# A minibinder against the strands and loops of BbsA

The surface our binder covers is a stretch of β-strands and flanking loops, with aromatic and aliphatic side chains bordered by polar and charged ones. It belongs to BbsA, a subunit of bacterial benzoylsuccinyl-CoA thiolase.

Here is the target: MSEQKPNKKPEKKPDITFFHPDLLEAPADGRAPYLKGYRCKKCGQLDFPKLSPCPSCWGEEFEVVPLSRRGKLYSFSDNFIGQAGMKTPYSFGYIDLPENLRIFAQLEGAPGSFRCDDEVELTVGTVRDNRDGVPLISYKFRKI

And here is the starting minibinder, 64 residues long: QKLASSILPVYDEEEGYYYIKAKVYVENRRLYIDLEFYSEDEDEDEDYFYFRGELNVPPNEALQ

A model of the two together, with the target as the first chain:
């Protein structure tokens, strides 16, 4: 499956609509994407990602809740020197959302520019390229 | 707050899903985060990497 021999050109932006549909909604009408929280229909506990059965009440039915696109940067780690398989520089951190959820994600922006408690907003973009130069995509957060 | 998610799914439209797993730990009274990158097919060695970095946190939450 991954034994493509032709060189893939990185000239087109990957289509986010194929990204893990249980985690992210990217509306086709150009509205901003959002993460999908899951609320247990039995007890109301909200989680991201979905935890089935519900850890509080063992319910197995959930409703999707669009999560806030803005949060507060709780913690971060900056890397100024590349490692094998990661192009430099890059940053990762934990983001607190108003829904009382903490999300791990890559941070978009210059290492050294982040502070705890910075207001950040959800975006989608390249986390790294694979060895063939093809971008690998996920949700990220950036300062606003 | 709620338990932190420590896995970031990553997607290649042509080759499928990958993960970045995060592990936070204390060493010498400092916080560190280890990041490991895996393909969905764990038998493949492509793209694996390991990174360790110091984790910056608010002062009142450090070293719990």
């Amino acid at each position: 499956m991954s034994e493509q021999k032709p060189n893939k050109k990185p000239e087109k932006k990957p289509d986010i609509t194929f990204f893990h549909p249980d985690l992210l909604e990217a509306p086709a009408d150009g509205r901003a994407p959002y993460l999908k929280g899951y609320r247990c229909k039995k007890c109301g506990q909200l989680d991201f990602p979905k935890l089935s059965p519900c850890p509080s009440c063992w319910g197995e039915e959930f409703e999707v809740v669009p999560l806030s696109r803005r949060g507060k940067l709780y913690s971060f780690s900056d890397n100024f020197i590349g490692q094998a398989g990661m192009k430099t520089p890059y940053s990762f951190g934990y983001i607190d959302l108003p829904e009382n959820l903490r999300i791990f994600a890559q941070l978009e922006g210059a290492p050294g520019s982040f502070r705890c408690d910075d207001e950040v907003e959800l975006t989608v973009g390249t986390v790294r390229d694979n060895r063939d130069g093809v971008p690998l995509i996920s949700y990220k957060f950036r300062k606003i | 707050q709620k338990l932190a998610s420590s896995i970031l799914p990553v997607y290649d439209e042509e080759e499928g899903y990958y993960y970045i797993k995060a592990k936070v730990y204390v060493e010498n009274r400092r916080l560190y985060i280890d990041l490991e990158f895996y393909s969905e097919d764990e038998d493949e060695d492509e793209d694996y990497f390991y990174f360790r970095g110091e984790l910056n946190v608010p002062p009142n939450e450090a070293l719990q």

Every structure and outcome we discuss is a model's prediction, so experiments might tell a different story.

At the outset, the binder's first strand makes backbone hydrogen bonds with target Arg102 and Ile137. Its second and third strands cover target Phe92 and Phe104, while its fourth strand and tail run past target Asn79 to Tyr74. Mutations are always in the binder, and each variant is built on and compared with the parent, the best design so far.

## The first strand and the outer contacts

We begin with p.Val10Phe and p.Glu61Leu, a pair predicted to be deleterious. On the first strand, phenylalanine meets the same target residues as valine: Val127, Leu136 and Ser138. In the tail, leucine still touches target Tyr74 but cannot keep glutamate's hydrogen bond to it. The binder shifts, and either mutation could be responsible.

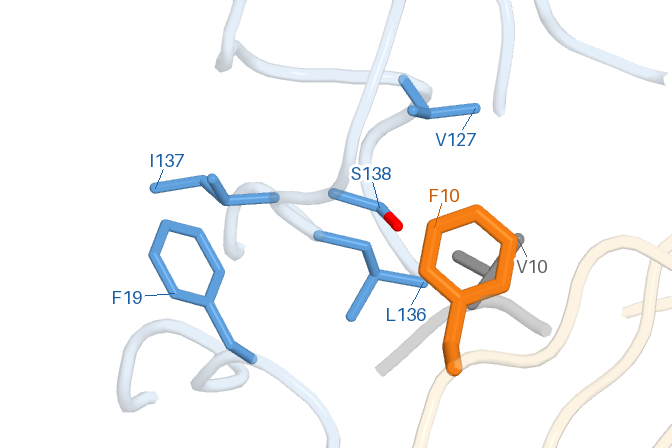
Here p.Val10Phe appears with the old side chain gray, the new one orange, and target residues including Val127, Leu136 and Ser138 blue. Throughout, dashed lines are the polar contacts of just the one model drawn; the text counts only contacts that most of the models share.

Combining p.Ser5Trp with p.Phe49Leu is predicted to be strongly deleterious. In the parent, Ser5 pairs its backbone with target Arg102, and Phe49, on the fourth strand, lies against target Met86 and Arg128. The variant cannot be placed reliably, perhaps because of added bulk at one site or lost aromatic surface at the other.

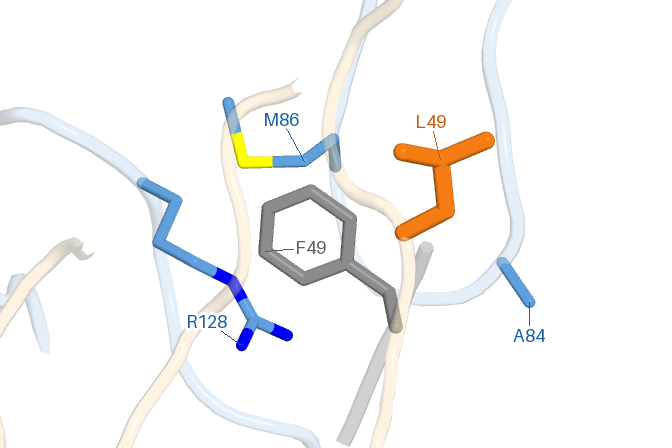
Overlaid on the parent's pose, p.Phe49Leu is shown with target Met86 and Arg128.

The variant with p.Ser5Lys, p.Tyr11Glu, p.Leu35Ile and p.Glu46Asp is predicted to be deleterious. The conservative mutations keep their partners, target Phe92 and Phe104 for binder position 35 and target Arg131 for position 46. But the binder moves, and its first strand loses backbone bonds to target Arg102 and Ile137, along with the tyrosine's contact with target Phe18 and Phe19.

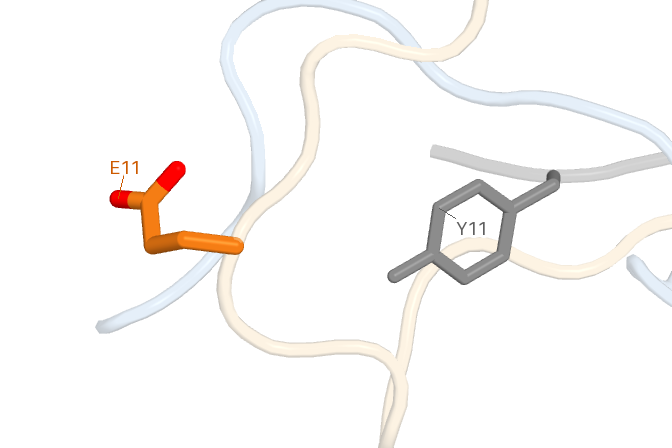
With the parent laid onto the new pose, p.Tyr11Glu has no target residue near enough to draw.

Together, p.Lys2Leu, p.Phe37Gln, p.Leu55Thr and p.Pro58Trp are predicted to be severely deleterious. The parent's Lys2 forms a salt bridge with target Asp47, its Phe37 covers target Arg128 and Leu136, and its Leu55 and Pro58 rest by target Phe76 and Tyr74, respectively. With charge, polarity and shape all altered and no dependable complex, we cannot single out a cause.

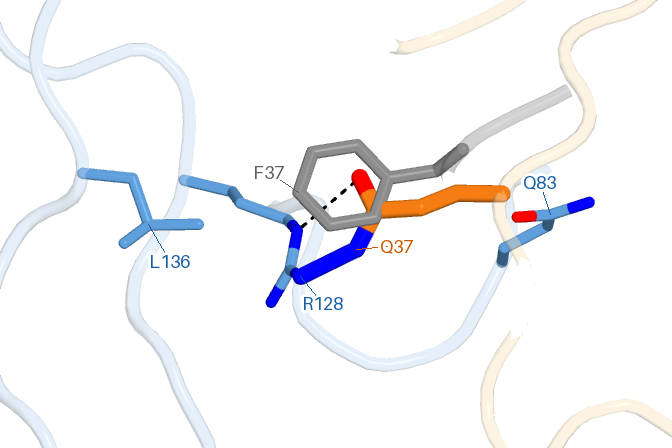
Target Gln83, Arg128 and Leu136 accompany p.Phe37Gln.

Next come p.Asp12Leu, p.Glu13Arg, p.Tyr17Leu and p.Phe37Tyr, predicted to be strongly deleterious. Beforehand, binder Asp12 and Phe37 touch target Leu136, while binder Glu13 and Tyr17 meet target Phe18 and His20, respectively. Reversing a charge and removing a ring around the binder's first turn may matter, but the new placement is too uncertain to tell.

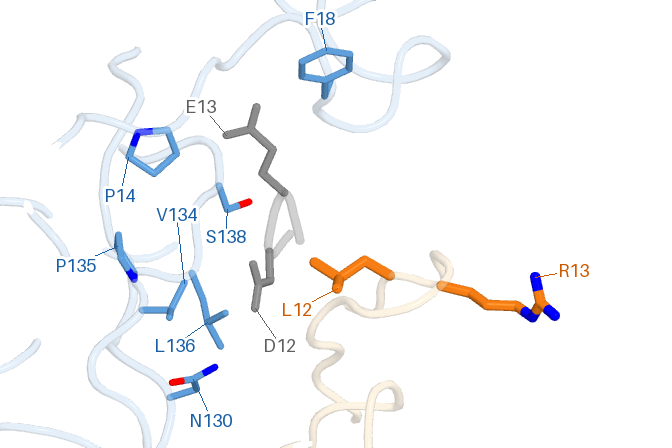
On the parent's pose, p.Asp12Leu and p.Glu13Arg appear with target Phe18, Val134 and Leu136.

For p.Leu3Phe, p.Ser6Gln, p.Tyr11Asn and p.Asp12Glu, the effect is predicted to be highly deleterious. All lie on the first strand, and no trustworthy arrangement emerges. Lengthening binder Ser6 might spoil its hydrogen bond to target Tyr94, and asparagine offers target Phe18 and Phe19 much less surface than tyrosine does.

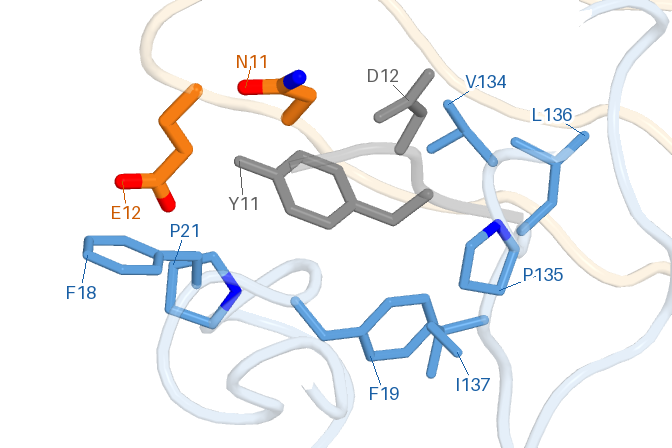
We see p.Tyr11Asn and p.Asp12Glu on the parent's pose, near target Phe18, Phe19 and Leu136.

## Across the binder's sheet

On its own, p.Gly53Thr is predicted to be strongly deleterious. This fourth-strand glycine only grazes target Ser77, and the variant has no reliable placement. The contacts do not explain the result in this parent.

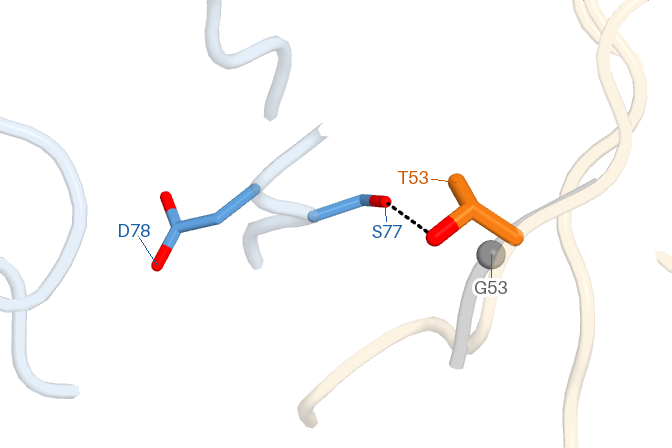
Target Ser77 and Asp78 are drawn beside p.Gly53Thr.

A variant carrying p.Pro9Ser, p.Tyr11Phe, p.Ala22Ile and p.Gly53Gln is predicted to be severely deleterious. It removes the proline resting against target Leu23 and Tyr139, enlarges the alanine facing target Phe104, and adds a long side chain near target Ser77. Binder position 11 stays aromatic, yet no convincing complex forms.

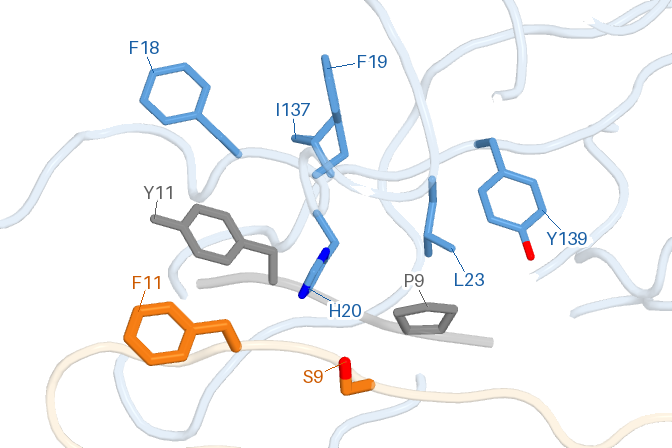
Around p.Tyr11Phe and p.Pro9Ser are target Phe18, Phe19, Leu23 and Tyr139.

Now take p.Ser6Trp, p.Tyr11Phe, p.Phe49Gln and p.Phe51Leu, which are predicted to be strongly deleterious. The binder gives up the hydroxyl that bonds to target Tyr94, plus the fourth-strand rings that touch target Met86 and Tyr90. Its new position is unresolved, and the effect of phenylalanine at binder position 11 remains tangled with the others.

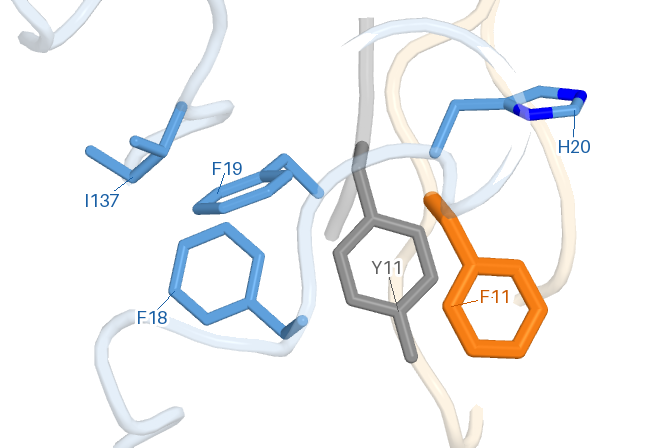
This view shows p.Tyr11Phe with target Phe18, Phe19, His20 and Ile137.

Alone, p.Tyr11Glu is predicted to be highly deleterious. The parent's tyrosine lies against target Phe18 and Phe19 while its backbone bonds to target Ile137. With glutamate, the binder finds no dependable seat, suggesting that a carboxylate suits this aromatic patch poorly. Why the earlier combination containing it suffers less is unclear.

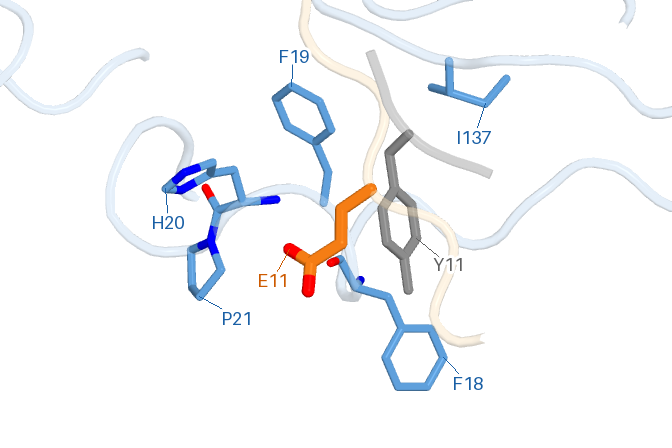
Superimposed on the parent's pose, p.Tyr11Glu sits by target Phe18, Phe19 and Ile137.

The set p.Gln1Met, p.Lys2Arg, p.Leu8Pro and p.Leu35Val is predicted to be deleterious. Methionine still touches target Asn100, and valine target Phe92 and Phe104, but arginine drops the salt bridge to target Asp47. Proline loses leucine's contacts around target Phe104 and Tyr139. Lacking an amide hydrogen, it may also distort the strand: the binder shifts, and its Pro9 no longer bonds to target Ser138.

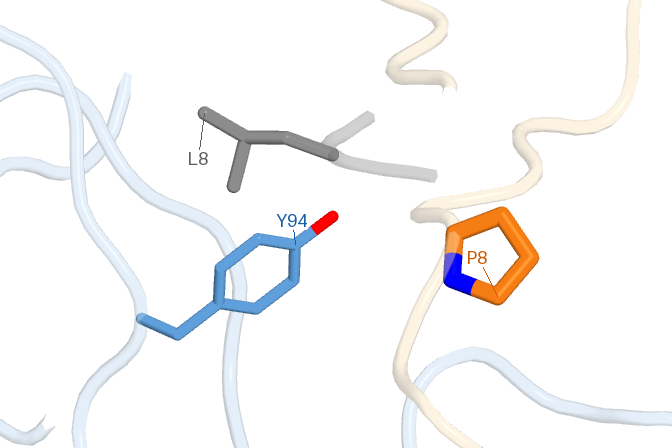
With the parent laid onto the new pose, p.Leu8Pro is shown near target Tyr94.

The single mutation p.Ala22Met is predicted to be severely deleterious. On the second strand, alanine's methyl group already reaches target Phe104. Methionine probably overfills that space, which would explain why the variant cannot be placed with confidence.

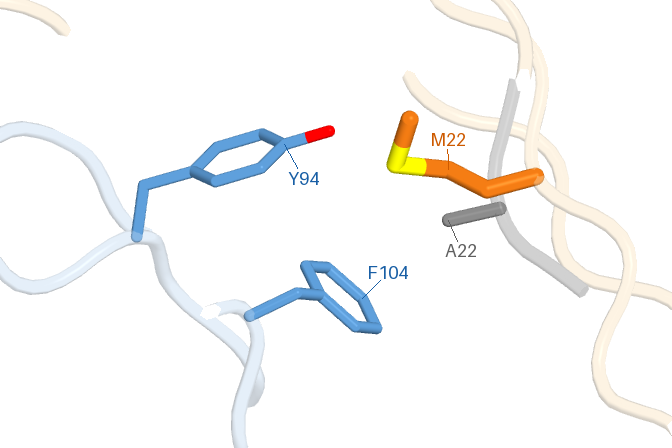
Target Tyr94 and Phe104 are shown with p.Ala22Met.

## The two flanks of the sheet

Pairing p.Gly53Ser with p.Val57Met is predicted to be deleterious. Both original residues only brush the target. Serine now hydrogen-bonds to target Asn79 and methionine, in the tail, leans on target Tyr74, while binder Gln1 loses its bond to target Asn100. These contacts do not readily explain the decline.

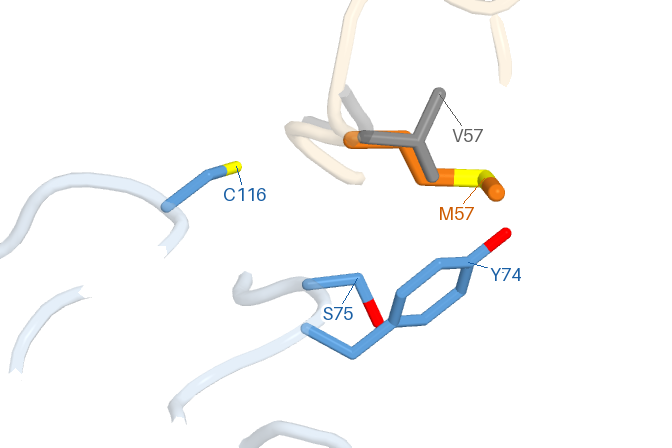
Here is p.Val57Met among target Tyr74, Ser75 and Cys116.

The variant with p.Val10Leu and p.Asn56Gln is predicted to be beneficial. Leucine keeps target Val127 and Leu136 and trades target Ser138 for Arg128. In the tail, glutamine retains the backbone pairing with target Phe76 but loses asparagine's additional hydrogen bond. Elsewhere, binder Tyr18 gains a bond to target Asn130. Leucine's longer reach may suit this largely nonpolar patch, though neither mutation is tested alone. Both pass into the new parent.

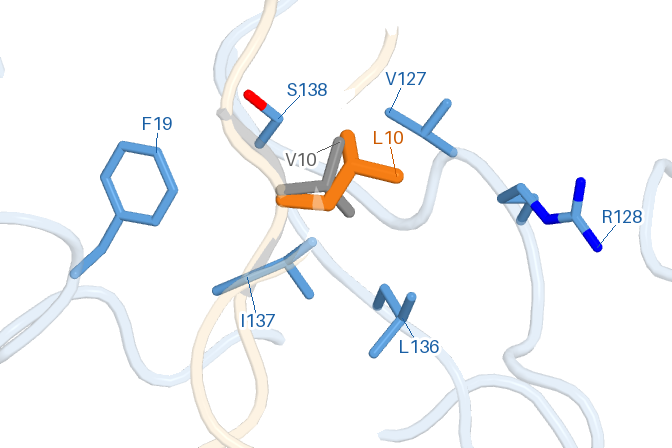
Target Val127, Arg128, Leu136 and Ser138 surround p.Val10Leu.

On that parent, p.Lys2Gly, p.Ala4Tyr, p.Leu10Ser and p.Tyr11Gln are predicted to be strongly deleterious. Binder Lys2 and Ala4 have no consistent partners at this point, whereas binder Leu10 covers target Val127 and Leu136, and binder Tyr11 touches target Phe19. Making those two more polar is a plausible reason why no reliable complex emerges.

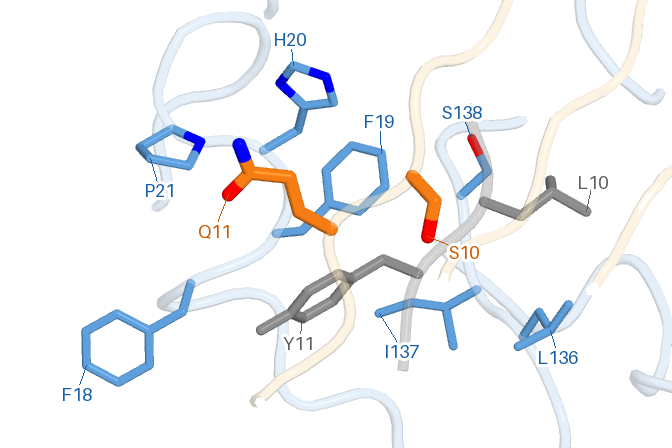
On the parent's pose, p.Leu10Ser and p.Tyr11Gln appear with target Phe19, Leu136 and Ile137.

We return to p.Gly53Thr, which in this parent is predicted to be beneficial. Threonine only skims target Ser77 and Asn79, but the binder repositions. Its Asp12 gains a hydrogen bond to target Asn130 and contact with target Leu136, while its Leu8 and Pro9 let go of target Ser138. Since the parents differ only at positions 10 and 56, threonine's effect apparently depends on that background. This variant becomes the parent.

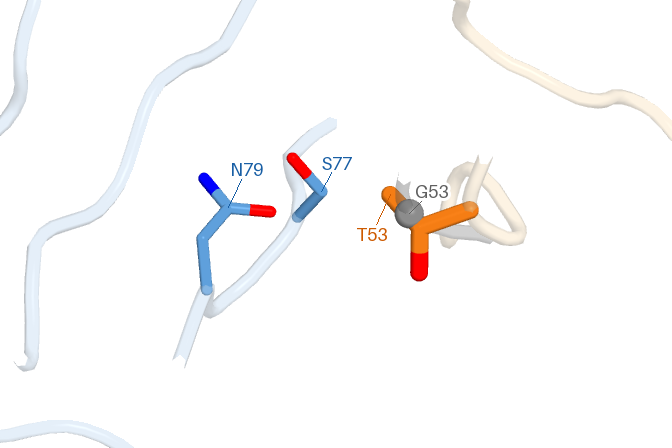
This close-up shows p.Gly53Thr with target Ser77 and Asn79.

## The binder's first turn and its adjoining strands

Shortening a side chain in the turn, p.Glu14Asp is predicted to be deleterious. Glutamate sits near the like-charged target Asp132, and aspartate has no lasting target contact. We might expect relief from repulsion, so the contacts leave this unexplained.

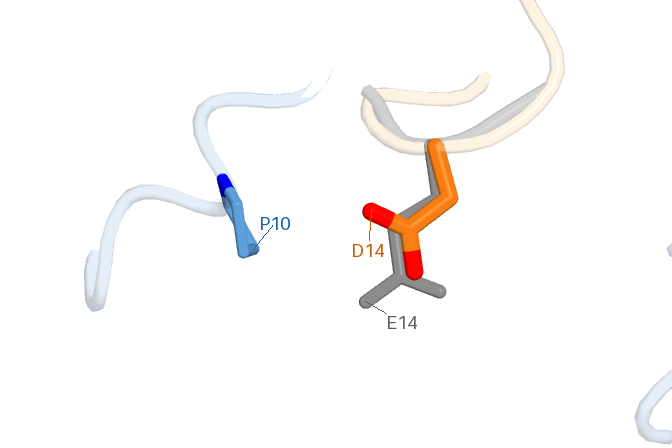
Target Pro10 is drawn with p.Glu14Asp.

Taken together, p.Leu8Ala, p.Pro9Leu, p.Val24Ile and p.Ser39Trp are predicted to be highly deleterious. They trim the leucine touching target Phe104 and Tyr139, replace the proline against target His20 and Leu23, and add bulk near target Tyr94 and Arg131. The resulting placement is uncertain, and lost packing or crowding could each contribute.

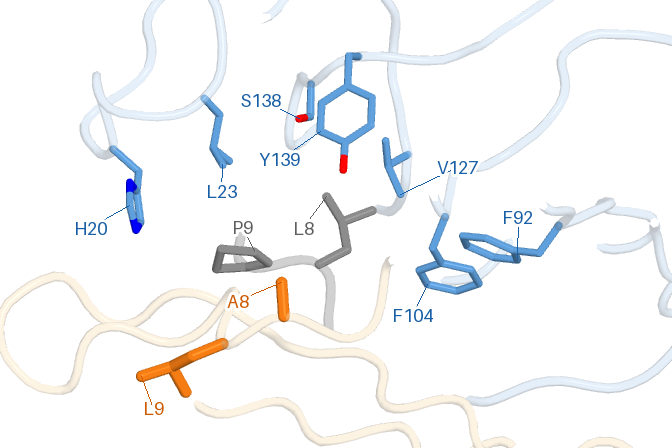
Laid onto the parent's pose, p.Leu8Ala and p.Pro9Leu appear with target His20, Leu23, Phe104 and Tyr139.

The combination of p.Ala4Tyr, p.Glu15Lys, p.Ile33Met and p.Phe51Leu is predicted to be beneficial. On the second strand, lysine replaces a like-charge encounter with target Asp132 by a salt bridge, and touches target Val134. Tyrosine settles against target Tyr94 and the third-strand methionine against target Phe104, where their predecessors hardly reach. Leucine keeps target Asn79 but loses target Ile81. Binder Pro9 regains its bond to target Ser138 as binder Asp12 loses its bond to target Asn130. Better charge matching and fuller packing may both help, although no mutation is isolated. All four are kept.

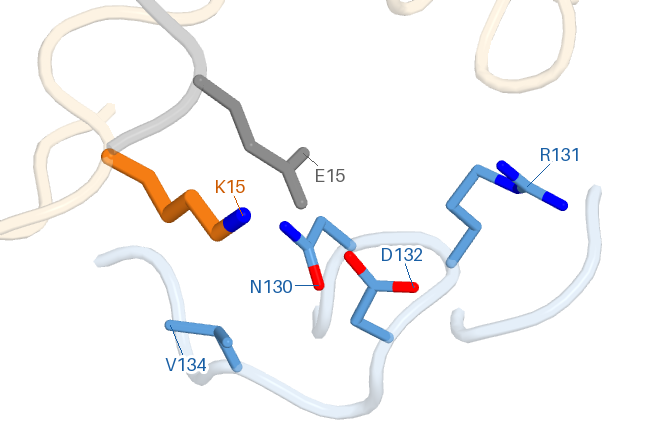
Target Asn130, Arg131, Asp132 and Val134 frame p.Glu15Lys.

## The whole interface

That variant is the best overall, and is predicted to be far better than the start. It carries p.Ala4Tyr, p.Val10Leu, p.Glu15Lys, p.Ile33Met, p.Phe51Leu, p.Gly53Thr and p.Asn56Gln, and its interface is modelled with confidence.

Its sequence is: QKLYSSILPLYDEEKGYYYIKAKVYVENRRLYMDLEFYSEDEDEDEDYFYLRTELQVPPNEALQ

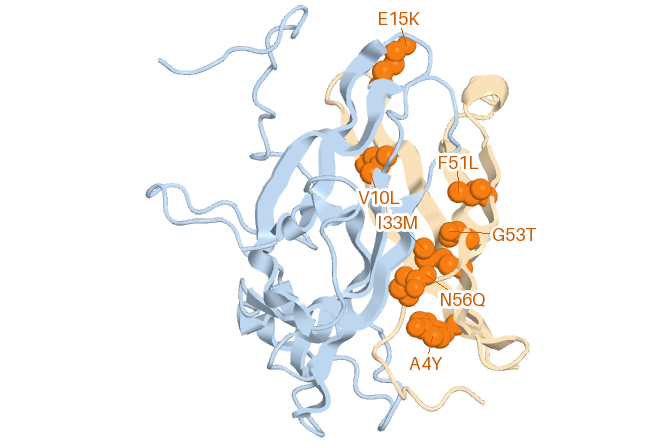
The final complex shows the target in pale blue and the binder in pale orange, with side chains that differ from the start as orange spheres.

So what does BbsA want from a binder? The predictions favor a first strand with a hydrophobic run of Leu8, Pro9, Leu10 and Tyr11, covering target Phe104, Leu23, Val127 and Phe19 while its backbone bonds to target Ile137 and Ser138. Over target Phe104, they favor nonpolar side chains of fitting size: binder Ile20, Met33 and Leu35, with a small Ala22. Binder Tyr4 and Ser6 offer target Tyr94 a ring and a hydrogen bond.

At the target's charged loop, the favored design sets binder Lys15 against target Asp132, binder Glu46 and Asp47 against target Arg131 and Arg128, and binder Tyr18 against target Asn130. Binder Phe37 and Phe49 supply aromatic surface near target Met86 and Ile81. Binder Thr53, favored only once Leu10 and Gln56 are present, ends up hydrogen-bonded to target Asn79, and the tail holds target Phe76 and Tyr74 through binder Gln56 and Glu61.

The predictions argue most directly against glutamate at binder position 11, methionine at 22 and aspartate at 14. More tentatively, since the evidence comes from combined mutations, they disfavor replacing binder Leu8 or Pro9, or making position 10 polar or aromatic.